The starting design was a nanobody that lay against a plasmid maintenance system killer protein from Bacteroidales, with CDR2 running alongside a target strand and CDR3 resting on a neighboring helix. All structures were computed, and each verdict on binding was a prediction from a modeled interface, not a measurement.

Target sequence: MNVEFERKYLAELYAKGKTDDKKHRFQPQIINGYLKCVKALLNASKMEELSQYRSLNYEKLIGGKKGLSSLRINDQYRLEFREITNANNQTTVEICSLVDITNHYK

Starting nanobody, numbered sequentially along the chain: EVQLVESGGGLVKPGGSLRLSCAASGFTSRIKVMAWFRQAPGKEREFVSAIINGRVRYYADSVKGRFTISRDNAKNSLYLQMNSLRAEDTAVYYCAAAFDLAGFENPEYWGQGTLVTVSS

The two are predicted to dock like this:
């Protein structure tokens, strides 16, 4: 799939391995986990391929976060993203739009 | 040396659309980032959009949902589809490229620009 960033800090972490955003100054292991999630999204042809990676724990979120999906970074953090389908084929995800790295306990 | 040539600028009414093109030549296999920047009269050059590592896209907040960046790797061409254009989109638009991923904020190579004017 193609990947987009909804927030600047996500692009900085991907491109530079660090960010100037003080609210998102993660330890290196979290940054590496984020990059691993991005690589998995880029390499997958279909979203169901992500379910085969048990450590990523791919989930569609519910309730107040309905419309988002997530991948696990570690026990504390997940990468939240939107799945954007092709305008002509509503069943095929074309773009993963990255929203936020969030703490599980939120 | 990387050379970048923009085309597709012009005059368009508010709410209209334009498609910008950028042809890259020279050392194109080394390019990791291609981007669009713009400069309005009397203002600093500002980031519009980038393709990073060929497949990852990023947009400035002011253009999200209206502009779409794309790249044709076989042709070494970058595109910017601009929809729902507004007067504040009036600027010279620059194609830019970098050999390093971090260069999406400060690219190494620049085209000469193409003028987009959004006016009644």
């Amino acid at each position: 799939m193609n990947v987009e960033f909804e927030r600047k800090y996500l692009a900085e972490l991907y491109a530079k391995g660090k960010t100037d955003d003080k609210k998102h100054r993660f330890q290196p292991q979290i940054i590496n986990g984020y990059l691993k999630c991005v690589k998995a999204l880029l390499n997958a042809s279909k979203m169901e391929e992500l379910s085969q990676y048990r450590s990523l724990n791919y989930e569609k979120l519910i309730g107040g976060k309905k419309g988002l999906s997530s991948l696990r970074i570690n026990d504390q953090y997940r990468l939240e993203f939107r799945e954007i389908t092709n305008a002509n084929n509503q069943t095929t995800v074309e773009i993963c739009s990255l929203v936020d790295i969030t703490n599980h306990y939120k | 040396e990387v050379q970048l040539v923009e085309s597709g600028g012009g005059l368009v009414k508010p709410g209209g659309s334009l498609r910008l093109s950028c042809a890259a030549s020279g050392f194109t296999s080394r390019i990791k980032v291609m981007a669009w920047f713009r400069q309005a009269p009397g203002k600093e050059r500002e980031f519009v959009s980038a393709i990073i590592n060929g497949r990852v896209r990023y947009y400035a907040d002011s253009v999200k949902g209206r502009f779409t960046i794309s790249r044709d790797n076989a042709k070494n061409s970058l595109y910017l589809q601009m929809n729902s254009l507004r007067a504040e989109d009036t600027a010279v638009y620059y194609c830019a490229a970098a050999f390093d991923l971090a260069g999406f904020e400060n690219p190494e190579y620049w085209g000469q620009g193409t003028l987009v004017t959004v006016s009644s």

In CDR2, the backbone of Arg57 paired with target Val3 and Phe5, while Ile52, Asn53 and Val56 gathered around target Tyr14. CDR2 Tyr58 and several CDR3 residues covered the target's helical face between Lys8 and Lys16. Each trial made one mutation in the best design so far, termed the parent.

The first trial changed binder Phe104 to Ile, which was predicted to be very harmful. The CDR3 ring had rested on target Ala11, Glu12 and Ala15, whereas isoleucine only grazed Ala15, and binder Glu105 lost its salt bridge to target Lys8. Small alanines leave a helix surface open, and a broad ring probably covered it better than a shorter, branched chain.

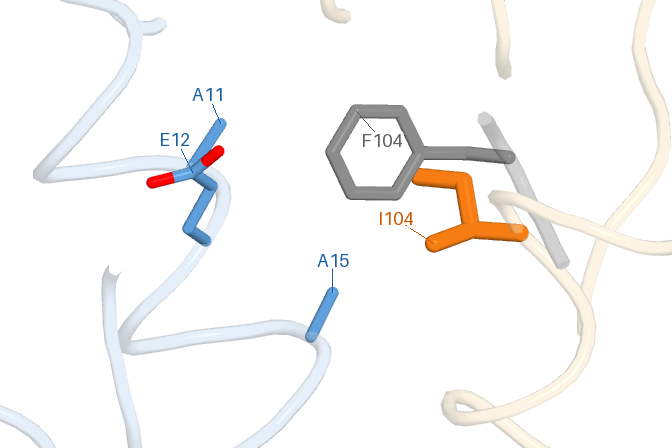
Binder Phe104 (gray) to Ile (orange), with target Ala11, Glu12 and Ala15 in blue. Dashes in these pictures mark polar contacts in a single prediction; the discussion ignores those that don't recur across predictions.

Mutating binder Tyr58 to Glu was computed to be strongly unfavorable. Tyrosine had spanned target Phe5, Lys8 and Ala11, bridging strand and helix, but glutamate touched only Ala11. It formed no salt bridge with Lys8, so its charge apparently offered little in exchange for the lost packing.

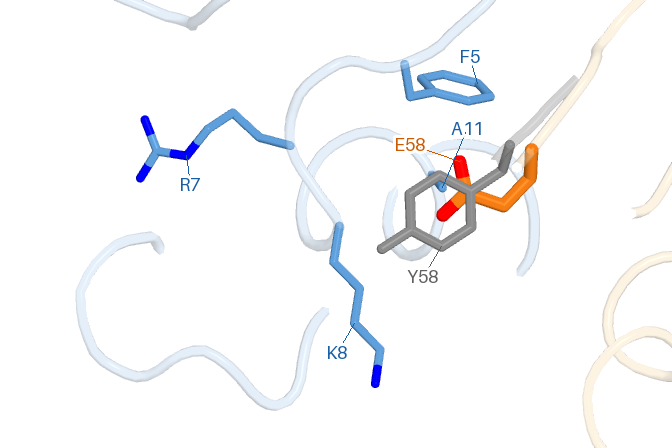
Binder Tyr58 to Glu, with target Phe5, Arg7, Lys8 and Ala11.

Next door in CDR2, Arg57 to His was predicted to be harmful. Histidine preserved the backbone pairing but gave up arginine's packing and salt bridge with target Glu4. Whether that loss or the fit of the ring itself was responsible, the contacts did not establish.

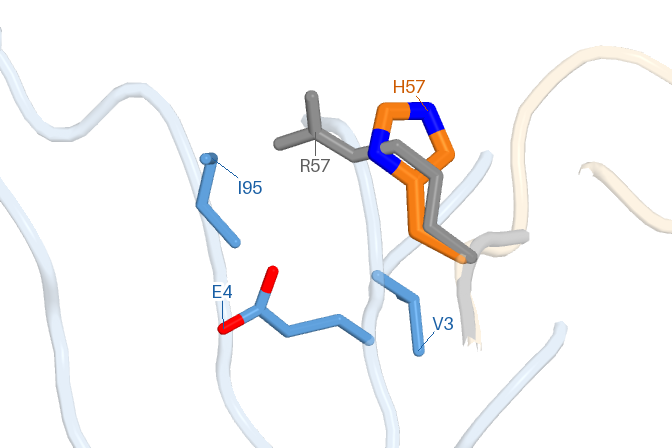
Binder Arg57 to His, with target Val3, Glu4 and Ile95.

A charge reversal in CDR3, Glu105 to Lys, was computed to be highly unfavorable. Glutamate, although close to target Glu12, had formed salt bridges with target Lys8 and Lys16. Lysine forfeited these and placed a positive charge near Lys16, probably turning attraction into repulsion.

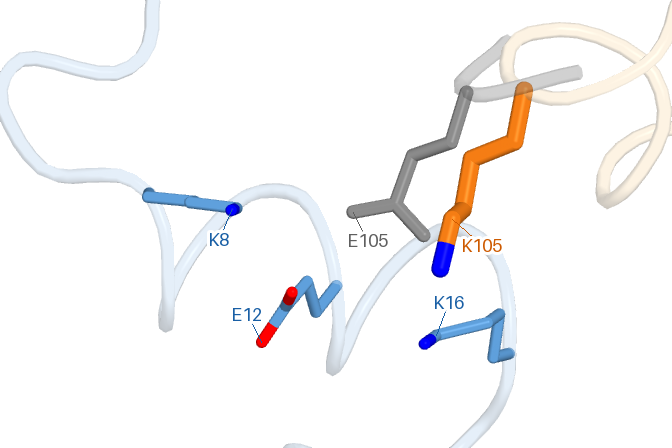
Binder Glu105 to Lys, with target Lys8, Glu12 and Lys16.

The prediction for Leu101 to Asp, also in CDR3, was unfavorable. Both side chains lay against target Ala15, though binder Asn53 no longer packed against target Tyr14. A carboxylate is costly to withdraw from water, and alanine offers no compensating charge, which may explain the penalty.

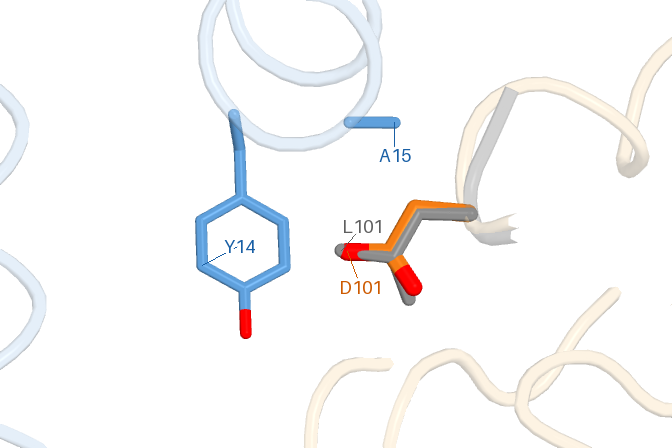
Binder Leu101 to Asp, with target Tyr14 and Ala15.

Binder Tyr58 to Arg was predicted to be severely harmful. The variant could not be placed reliably on the target, leaving its contacts unknown. A flexible, charged chain was presumably a poor substitute for the ring against target Phe5, Lys8 and Ala11.

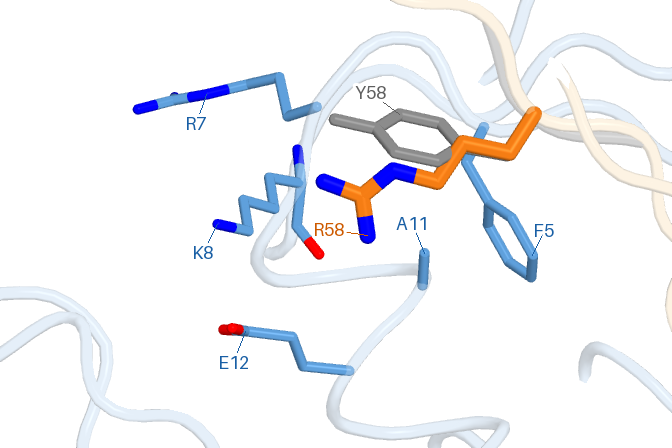
Binder Tyr58 to Arg, overlaid on the parent's pose, with target Phe5, Arg7, Lys8, Ala11 and Glu12.

Changing binder Arg57 to Thr was predicted to be helpful, and this variant became the parent. Like histidine, threonine kept the backbone pairing without the salt bridge to target Glu4, so that bridge was evidently dispensable. Binder Arg55 gained hydrogen bonds to target Asn2 and the Val3 backbone, the latter also seen in poorer variants. Binder Tyr59 met Glu4, while binder Ile52 and Asn53 lost touch with target Tyr14. Threonine's branched side chain favors an extended backbone, which may have suited the strand pairing better than either arginine or histidine.

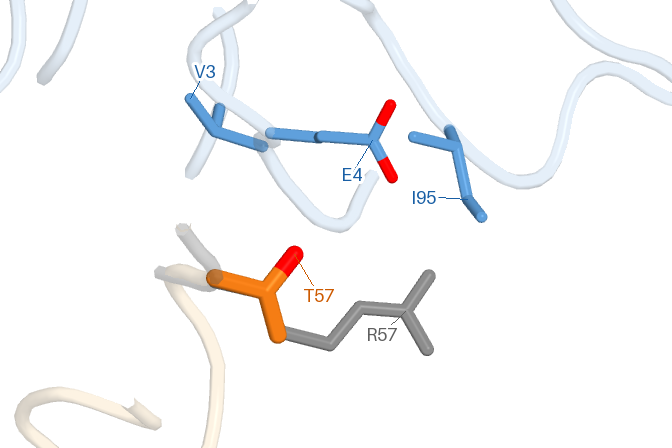
Binder Arg57 to Thr, with target Val3, Glu4 and Ile95.

On the Thr57 parent, Tyr58 to Gln was computed to be strongly unfavorable. Tyrosine had contacted target Phe5, Arg7, Lys8 and Ala11, but no trustworthy arrangement emerged for the variant. Since glutamine is neutral, the penalties at this position seemed to reflect loss of the ring and not charge alone.

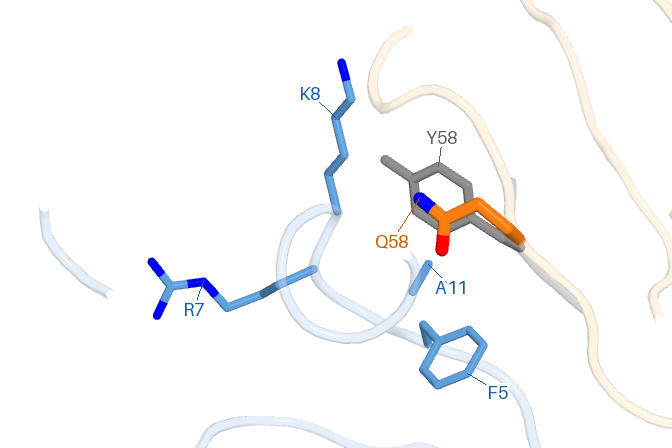
Binder Tyr58 to Gln, with target Phe5, Arg7, Lys8 and Ala11.

Binder Leu101 to Thr was computed to be favorable and was carried forward. Threonine retained leucine's contact with target Ala15 and added a hydrogen bond to that residue's backbone. The backbone of binder Ala102 also bonded to Ala15, and binder Ile52 and Asn53 regained contact with target Tyr14. A more compact side chain may have let CDR3 settle against the helix, although the hydroxyl's own contribution could not be separated from these shifts.

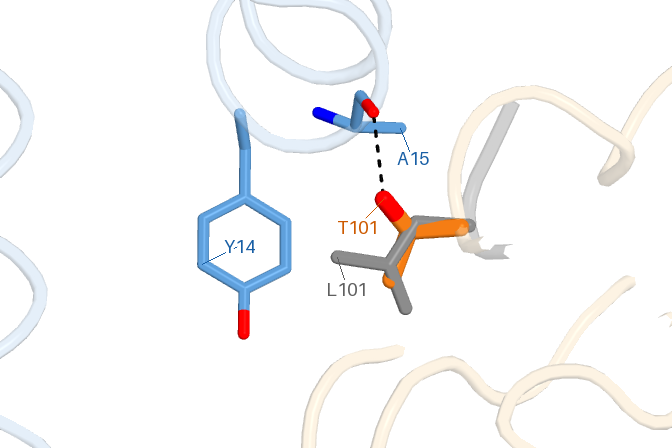
Binder Leu101 to Thr, with target Tyr14 and Ala15.

Taking the new parent's Thr101 to Asp was predicted to be very harmful. Aspartate still touched target Ala15, but the hydrogen bonds to it from binder positions 101 and 102 disappeared, as did the contact of binder Phe104 with target Lys16. Again, a negative charge seemed ill suited to this spot, perhaps because it lay near backbone carbonyl oxygens.

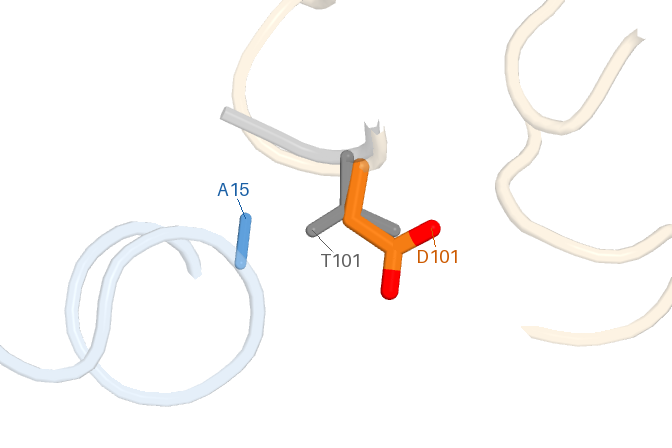
Binder Thr101 to Asp, with target Ala15.

In CDR2, Ile52 to Phe was predicted to be helpful, and it joined both threonines in the parent. Isoleucine had reached only target Tyr14, whereas phenylalanine covered Ala15 as well. The broader nonpolar contact plausibly accounted for the gain, even though binder Phe104 ceased to touch target Ala11 and Glu12.

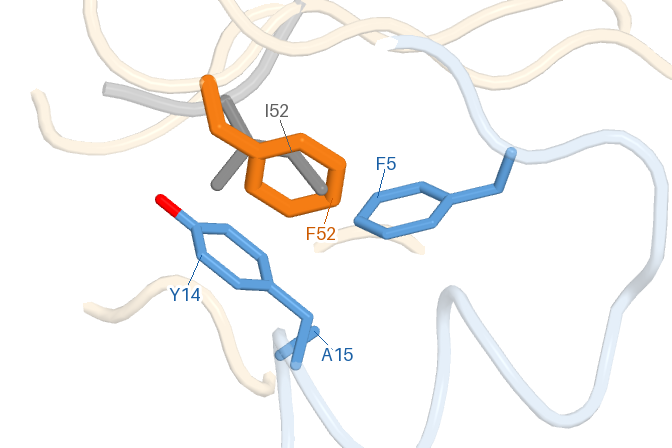
Binder Ile52 to Phe, with target Phe5, Tyr14 and Ala15.

When binder Tyr58 to Glu was repeated on this parent, it was computed to be unfavorable, though less severely than before. Glutamate again kept target Ala11 while losing Phe5 and Lys8. The backbone bond from binder Thr57 to Phe5 also broke, and a new bond to Phe5 from framework Lys64 apparently did not compensate.

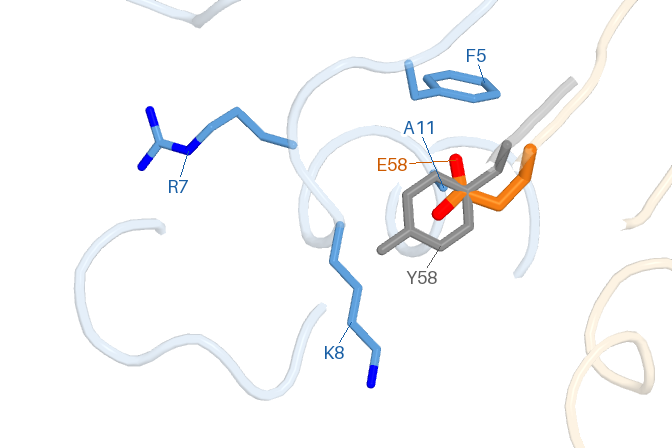
Binder Tyr58 to Glu, beside target Phe5, Arg7, Lys8 and Ala11.

Trimming binder Thr101 to Ser was predicted to be harmless, but with no clear gain the parent kept threonine. Serine stayed against target Ala15 without threonine's hydrogen bond, and binder Tyr59 picked up a contact with target Glu4. The side-chain bond therefore appeared inessential.

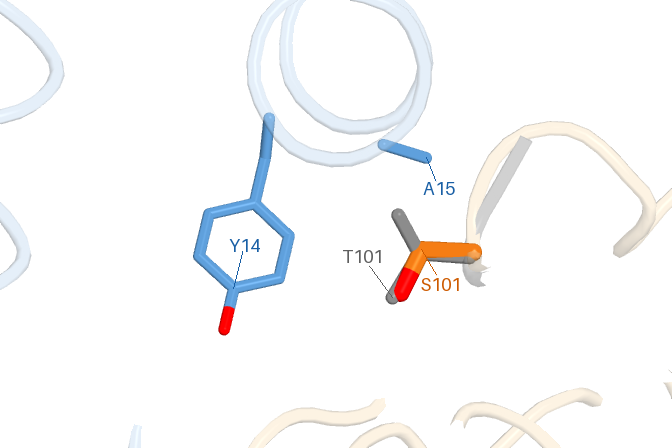
Binder Thr101 to Ser, with target Tyr14 and Ala15.

Binder Thr101 to Ile was computed to be roughly neutral and was not retained. Isoleucine lay against target Tyr14 as well as Ala15, but Ala15 lost its hydrogen bonds from binder positions 101 and 102 and its contact with binder Phe52. Added packing may have balanced those losses, suggesting that uncharged side chains could fit here in different ways.

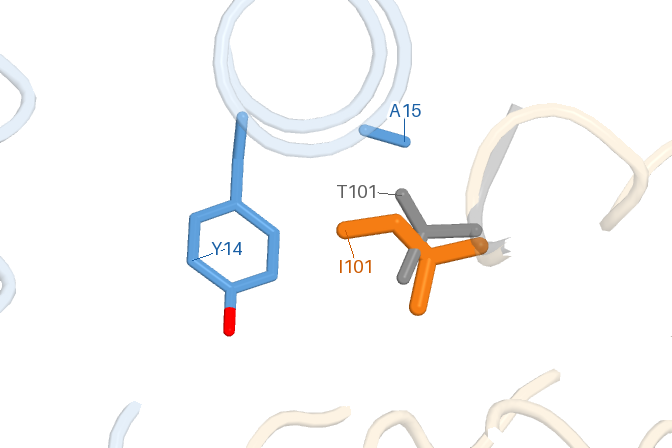
Binder Thr101 to Ile, with target Tyr14 and Ala15.

Enlarging CDR2 Val56 to Tyr was predicted to be harmful. Valine had nestled among target Val3, Phe5, Tyr14 and Leu42, and tyrosine kept all of these while reaching Val38 too. The contacts thus did not explain the result. Crowding, or the burial of a hydroxyl in a hydrophobic patch, was a possible cause.

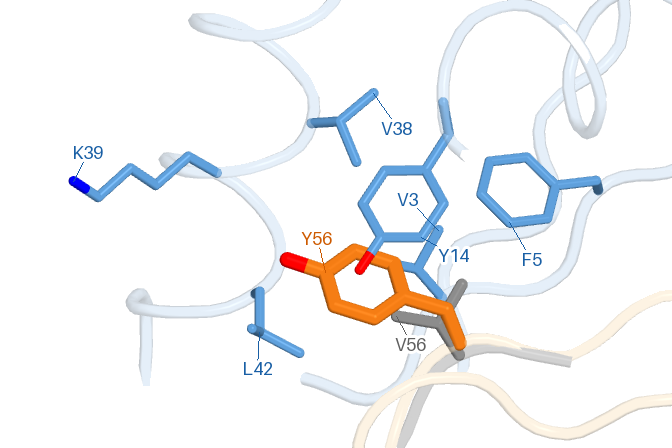
Binder Val56 to Tyr, with target Val3, Phe5, Tyr14, Val38, Lys39 and Leu42.

For binder Tyr58 to Leu, the computed effect was unfavorable. Leucine maintained contact with target Phe5 and Ala11 but not Lys8. Hydrophobicity seemed to replace only part of the role of tyrosine, whose flat ring can also lie along a lysine's hydrocarbon stem.

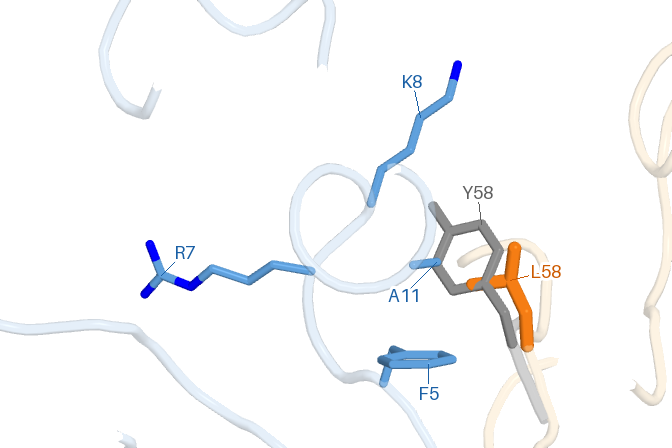
Binder Tyr58 to Leu, with target Phe5, Arg7, Lys8 and Ala11.

The best design of the series combined Ile52 to Phe, Arg57 to Thr and Leu101 to Thr. Its interface was modeled with confidence, and it was predicted to bind far better than the starting nanobody.

Final sequence: EVQLVESGGGLVKPGGSLRLSCAASGFTSRIKVMAWFRQAPGKEREFVSAIFNGRVTYYADSVKGRFTISRDNAKNSLYLQMNSLRAEDTAVYYCAAAFDTAGFENPEYWGQGTLVTVSS

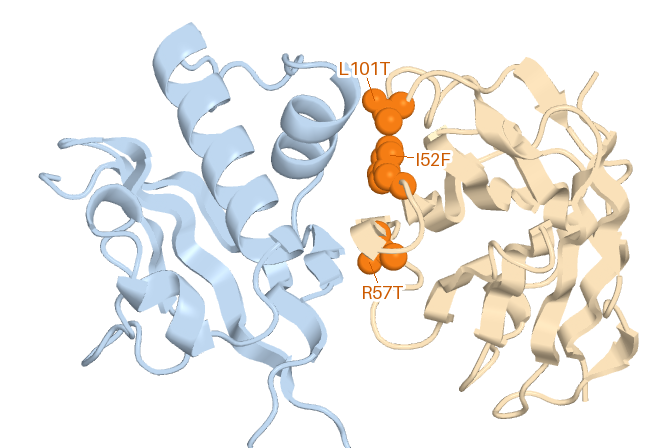
The final complex, with the target pale blue, the binder pale orange and the side chains that differ from the start as orange spheres.

Overall, the predictions favored a binder that paired its CDR2 backbone with target Val3 and Phe5 and covered the adjacent helix with aromatic rings, namely binder Phe52, Tyr58 and Phe104. Along the paired segment they preferred a compact valine at binder position 56 and threonine at 57. In CDR3 they favored an uncharged residue at 101, where threonine, serine and isoleucine fared alike, and glutamate at 105 to meet target Lys8 and Lys16. They disfavored every tested replacement of the rings at binder positions 58 and 104, along with tyrosine at 56, histidine at 57, a negative charge at 101 and a positive charge at 105.